Designing a minibinder against a DUF806 family protein

The surface covered by this binder, on a DUF806 family protein from Fructobacillus sp. CRL 2054, consisted of a helix, a neighboring strand and the adjoining loops. It mixed hydrophobic side chains with charged ones. The binder was a 66-residue chain with an N-terminal loop and two helices.

Target sequence: MTALSNLYGLLDGHFDWVDNTYIKAIPDDAPNNSTFIFMRDSTQQLKDFGSNAFRSMQYDLEIQIYYSTESELDYDSVELNLMRFLISNGYVIETVRGRIQDPDTAQDYQTIIVGKTERGI

Starting binder: SPEFLRMSPEDKYAEFQEIYAELQRKQAASGDPEKYAEALEFTRERIQELERQIAAQAGRRGRHAQ

Structure prediction before any mutation:
């Protein structure tokens, strides 16, 4: 069980507005007239919480939402819905990069980085 | 066609404010003023846009109430 596979299990098939969910790589045949979530491990560094000697391993995950080129979704509404779901499942929203357009597909996309603390040695 | 979520500006505003407050608490607890900076900036910008939308709606209602 990996942090990435756990997040995939939470998101896949959960939201009606998401047509497909992908991990690690976006398929070459992913249609640009679909709305999909893509997720992968982030290269963020290991962090301690606070100034104490305790260590927590924090695994950061990157989530990208690609909107269909024909999308009529309210981006704020669906992103708020996603962020609240993630927070309710113990994730912390660390980065939100803002929506930009992918020059290859013409899809708008948003990037969110989340962390979830896993205690270990 | 699938059911689509559409929130009112007032509901969006309330939700972004809750997220902003949570991020501020986590930033303070971390002791790192740069942590969560991008998420806080994004959320602040959404809040400001929604404040403008809500104010514009209130102005229209005031004119119709005359």
């Amino acid at each position: 069980m990996t942090a990435l596979s756990n997040l995939y299990g939470l998101l896949d098939g959960h939201f009606d507005w998401v047509d497909n969910t992908y991990i690690k790589a976006i398929p070459d045949d992913a249609p640009n007239n679909s709305t999909f979530i893509f997720m992968r491990d982030s290269t963020q560094q290991l962090k301690d919480f606070g100034s104490n000697a305790f260590r927590s391993m924090q695994y950061d995950l990157e989530i990208q939402i690609y909107y269909s080129t024909e999308s009529e979704l309210d981006y704020d509404s669906v992103e708020l819905n996603l962020m609240r779901f993630l927070i309710s499942n113990g994730y912390v929203i660390e980065t939100v990069r803002g929506r930009i357009q992918d020059p290859d597909t013409a899809q708008d996309y948003q990037t969110i980085i989340v962390g979830k603390t896993e205690r270990g040695i | 066609s699938p059911e689509f979520l559409r929130m009112s500006p007032e509901d969006k505003y309330a939700e972004f404010q809750e997220i902003y407050a949570e991020l501020q608490r986590k930033q303070a607890a971390s002791g790192d003023p740069e942590k969560y900076a991008e998420a806080l900036e994004f959320t602040r910008e959404r809040i400001q846009e929604l404040e403008r939308q809500i104010a514009a709606q209130a102005g229209r209602r005031g004119r119709h109430a005359q």

Every structure and every change in binding described here came from computer prediction, and none was measured. Each variant made one or two swaps in the incumbent, the best binder up to that point.

1. E15R and L23R altered the binder's first helix, where E15 lay against target L80 and formed a salt bridge with target R84, and L23 touched target I93. Predicted binding was sharply reduced. The variant could not be placed reliably on the target, so its contacts were unknown. Repulsion from R84 and a charge beside hydrophobic I93 were both plausible causes.

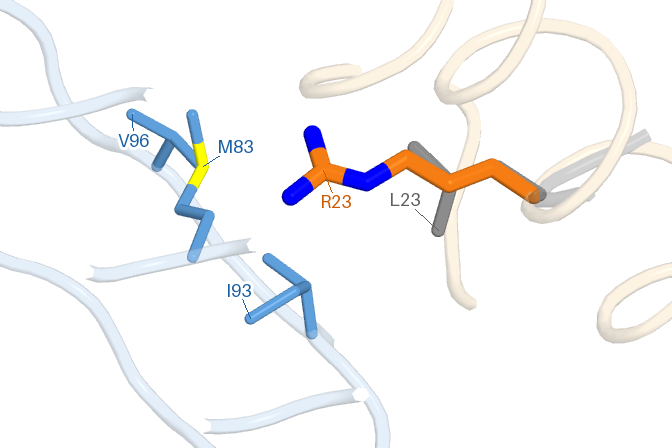
L23R near target M83, I93 and V96, with the variant laid onto the earlier pose, the old side chain gray, the new one orange and target residues blue. These views use one predicted model apiece and draw its polar contacts as dashes; the text goes by what most predictions agree on, which may be fewer bonds.

2. F16L replaced a first-helix ring that rested on target D76 and L80. The swap was computed to be strongly unfavorable. Again no dependable pose emerged, suggesting that the smaller leucine could not replace the ring's broad contact with the target helix.

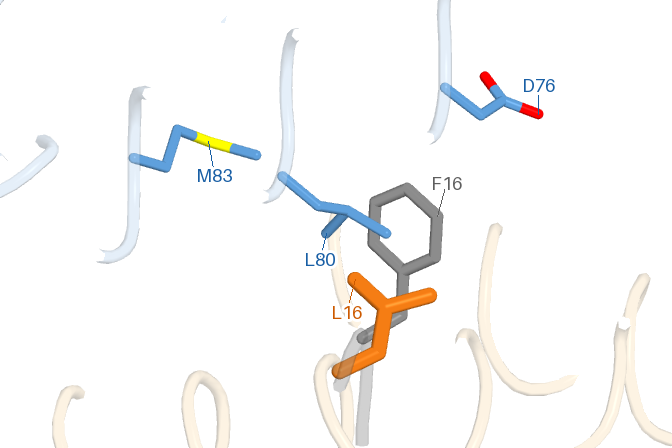
F16L beside target D76, L80 and M83.

3. M7L and E38L came together. In the binder's loop, M7 touched target S77 and L80 and hydrogen-bonded to S77 through its backbone, while second-helix E38 touched target T95. Predicted binding was improved, and this variant became the incumbent. L7 kept both S77 interactions but left L80, L38 stayed on T95, and binder A39 reached target V96. Less charge beside the strand may have helped, although neither swap was tested alone.

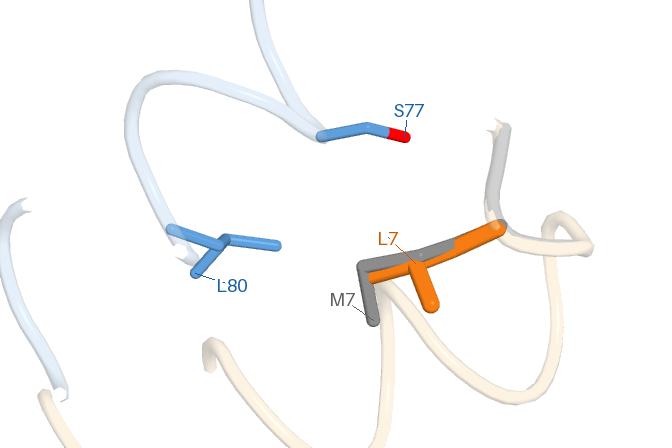
M7L with target S77 and L80.

4. E45D shortened a second-helix side chain that had no lasting contact with the target. Predicted binding was essentially unchanged, and the incumbent stayed. D45 also found no partner, so the target probably sensed little difference.

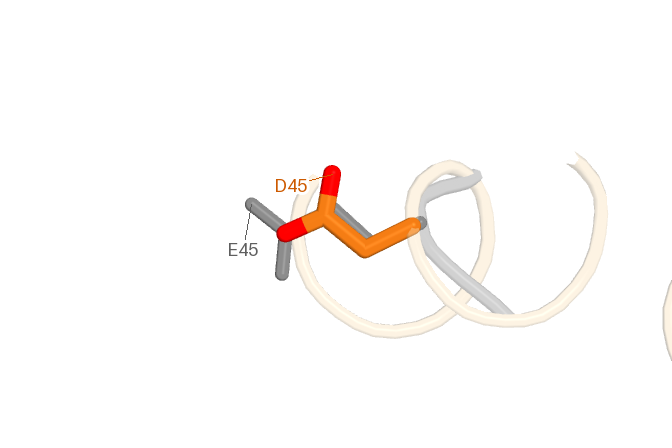
E45D, with no target residue close enough to draw.

5. K26N and F42W changed one position in each helix. K26 had touched target V92, and F42 had covered target V96, G98 and R99. The pair was expected to reduce affinity greatly. N26 lost contact, and W42 met target D76, L80, M83 and V96 in a shifted pose. Binder R6 and L7 lost their hydrogen bonds, while binder F4 gained a backbone bond to target D74. The larger ring may have driven the move, but this variant could not separate the swaps.

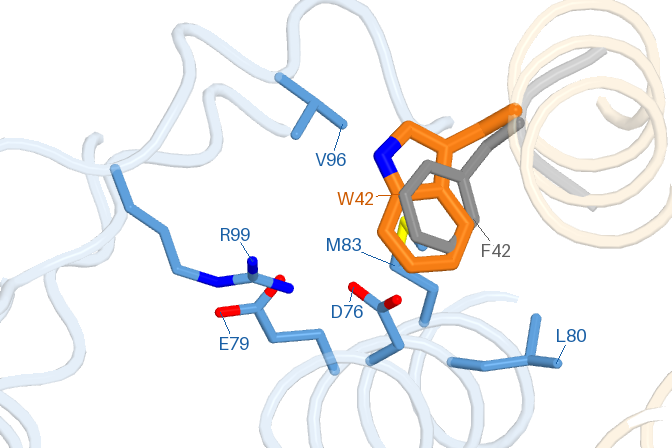
F42W among target D76, E79, L80, M83, V96 and R99, with the old binder laid onto the new pose.

6. A39L enlarged a second-helix residue that sat against target T95 and V96. Predicted binding was steeply reduced. L39 instead met M83, R84 and I87 on the target helix, and the displaced binder again lost its R6 and L7 hydrogen bonds. The space against the strand was probably too tight for leucine.

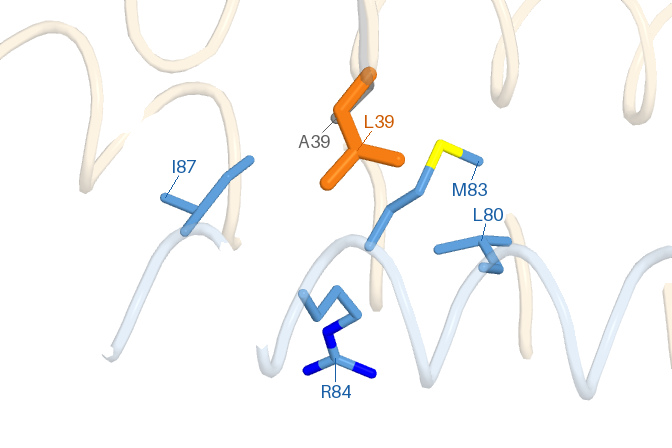
A39L with target L80, M83, R84 and I87, the old binder laid onto the new pose.

7. L5R was paired with F42W. Loop residue L5 had rested on target S77 and N81, and F42 on target V96, G98 and R99. This combination was computed to be highly unfavorable. R5 only grazed S77, W42 lay on target M83 and V96, and binder R6 lost its bond to target E72. A loosened loop, the bulkier ring or both could have been responsible.

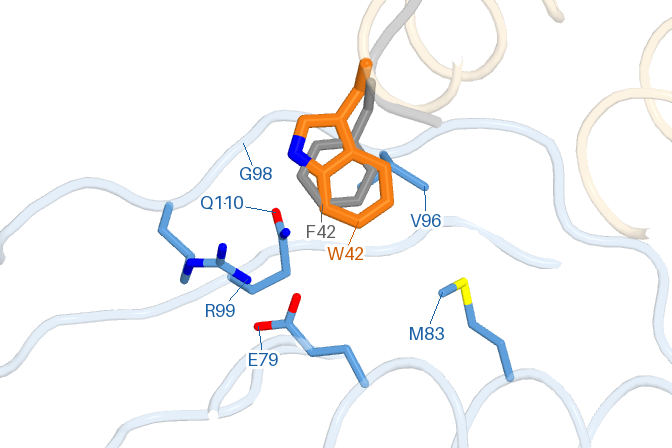
F42W near target E79, M83, V96, G98, R99 and Q110.

8. K26N was tried alone, replacing the lysine that touched target V92. It was expected to enhance affinity and joined M7L and E38L in the incumbent. N26 still touched V92, while binder I19 lost target M83 and binder L38 lost target T95. These contacts did not explain the gain, but the result pointed to F42W as the likelier liability in variant 5.

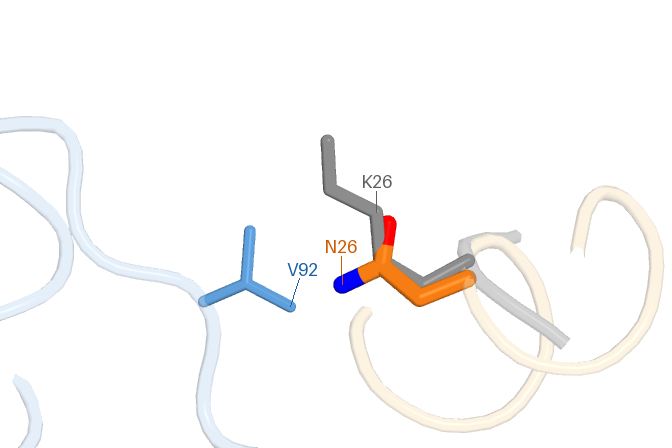
K26N next to target V92.

9. F4P changed a loop residue that had touched target L73 in the starting design but had no consistent partner in the incumbent. Predicted binding was about the same, so the swap was not kept. P4 made no stable contact either, suggesting that the ring was dispensable in this pose.

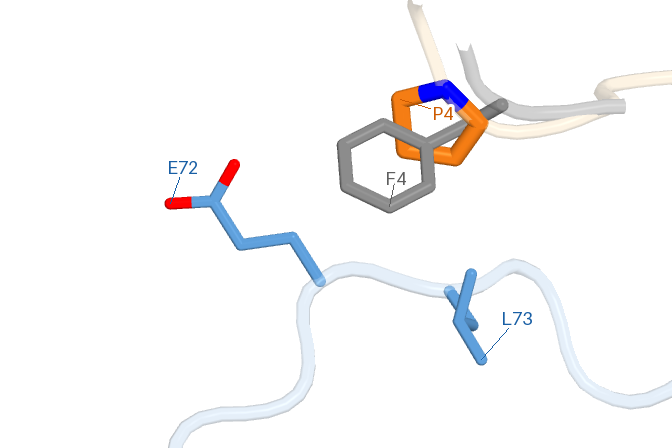
F4P near target E72 and L73.

10. A14R accompanied F42W. First-helix A14 had no regular target contact, and F42 lay over target V96, G98 and R99. A large reduction in affinity was expected. R14 remained unengaged, while W42 met target D76, E79, L80, M83 and V96. The binder shifted, once more trading its R6 and L7 hydrogen bonds for one between F4 and target D74. The resemblance to variant 5 cast suspicion on tryptophan.

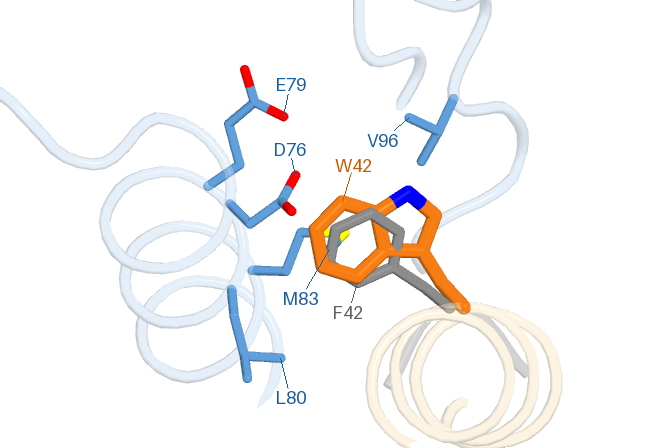
F42W with target D76, E79, L80, M83 and V96, the old binder laid onto the new pose.

11. T43I and I54V altered two second-helix residues, neither in sustained contact with the target. Together they were computed to be very unfavorable. V54 stayed clear, but I43 reached target L80 in a shifted pose lacking the binder's R6 and L7 hydrogen bonds. The added hydrophobic surface may have encouraged a competing arrangement.

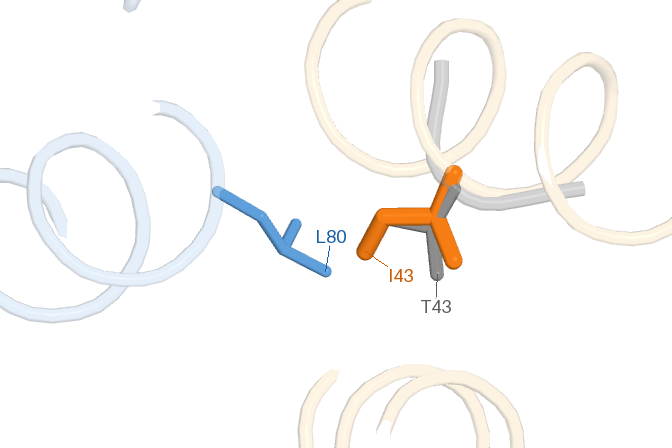
T43I beside target L80, with the old binder laid onto the new pose.

12. L23N and R60A replaced the leucine on target I93 and a second-helix arginine with no steady partner. Predicted binding was reduced. N23 only brushed I93, and A60 remained off the target. Some contacts appeared elsewhere, but binder A39 lost target V96 and binder F42 lost target R99. Poorer hydrophobic packing at I93 seemed the likelier cause.

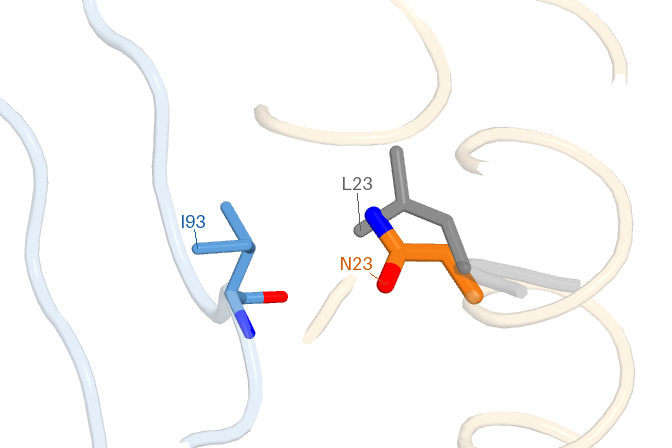
L23N beside target I93.

13. F4P and F42W were combined, changing the unengaged loop phenylalanine and the one covering target V96, G98 and R99. Predicted binding was roughly unchanged, and the incumbent held. P4 stayed free, and W42 settled on target M83 and V96 without moving the binder. Tryptophan was therefore tolerable in this context. Proline, lacking both an aromatic ring and a backbone NH, may have discouraged the shifted pose, although that would not explain variant 7, which suffered without a shift.

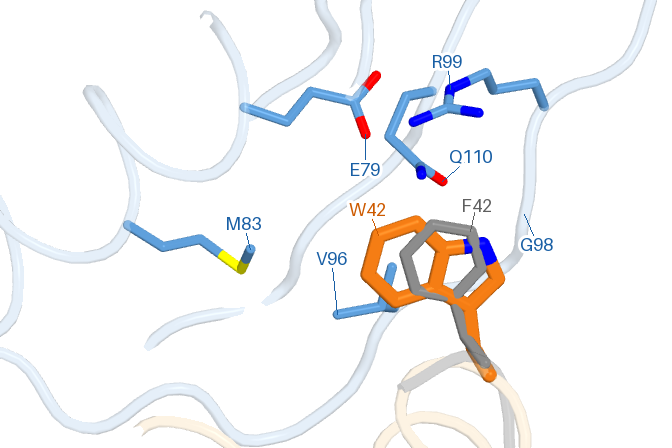
F42W alongside target E79, M83, V96, G98, R99 and Q110.

14. L23N by itself replaced the leucine resting on target I93. The swap was computed to be unfavorable. N23 hydrogen-bonded to the I93 backbone, but binder A39 and F42 lost the same contacts as in variant 12. A polar bond apparently did not make up for leucine's packing.

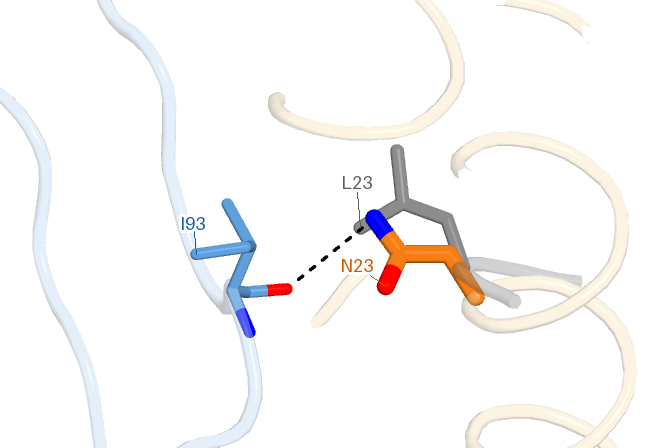
L23N with target I93.

15. K35Q removed a second-helix charge that formed a salt bridge with target E94 and also sat near the like-charged target K47. Predicted binding was greatly reduced. Q35 touched target V92, and the binder shifted, losing its R6 and L7 hydrogen bonds. The bridge probably helped hold the pose, outweighing any repulsion from K47.

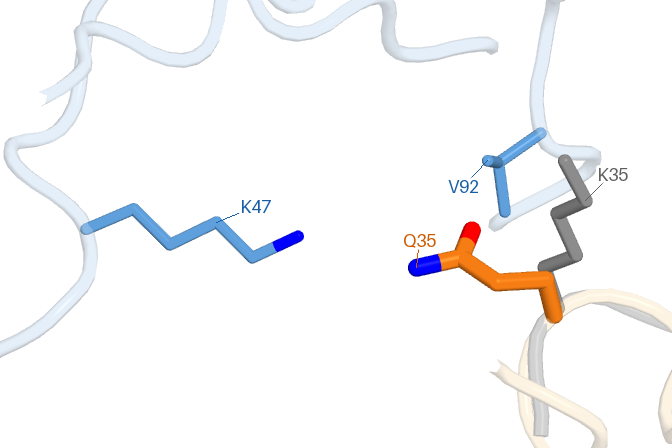
K35Q with target K47 and V92, the old binder laid onto the new pose.

16. K35R exchanged the same lysine, bridged to target E94 and close to target K47, for arginine. Affinity was expected to stay about level, and the swap was not adopted. R35 kept the bridge, added another to target D60, and hydrogen-bonded to target Q58 and T95. Retaining the charge seemed to matter more than adding partners.

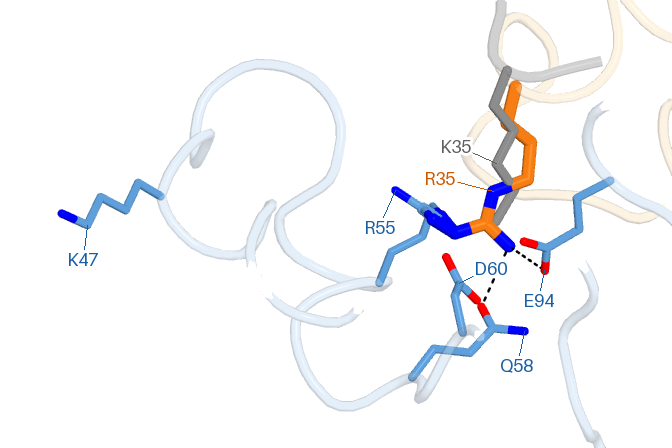
K35R among target K47, R55, Q58, D60 and E94.

The best design overall was variant 8, carrying M7L, K26N and E38L, with predicted binding greatly improved over the start.

Final binder: SPEFLRLSPEDKYAEFQEIYAELQRNQAASGDPEKYALALEFTRERIQELERQIAAQAGRRGRHAQ

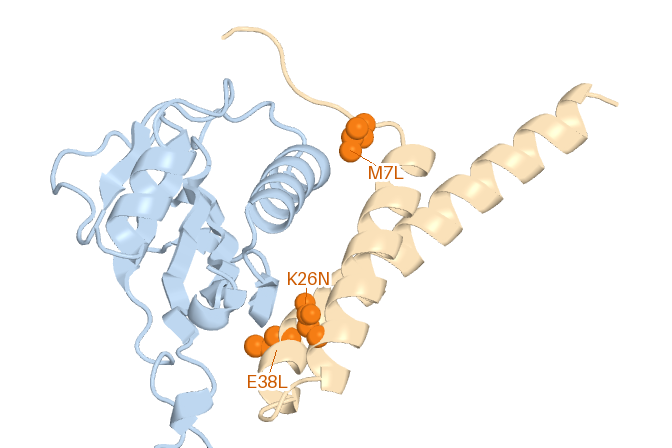
The final complex, with the target pale blue, the binder pale orange and the side chains that differ from the start as orange spheres.

Against this target, the predictions favored hydrophobic packing across both helix and strand: an aromatic ring at binder position 16 on target D76 and L80, leucine at 23 on target I93, a small residue at 39 against target T95 and V96, and phenylalanine at 42 over target V96, G98 and R99. They also favored a positive charge at 35 facing target E94, asparagine at 26, and leucines at 7 and 38 taken as a pair. In the best model, binder K12 and R46 bridged to target D74 and D76, binder E15 and E18 bridged to target R84, and the binder's loop hydrogen-bonded to target E72 and S77.

The predictions argued against shrinking position 16, making 23 polar, enlarging 39 or neutralizing 35. Tryptophan at 42 was tolerated only alongside proline at 4. Arginine at 5 or 15 and isoleucine at 43 also looked risky, although each was tested only with a second swap.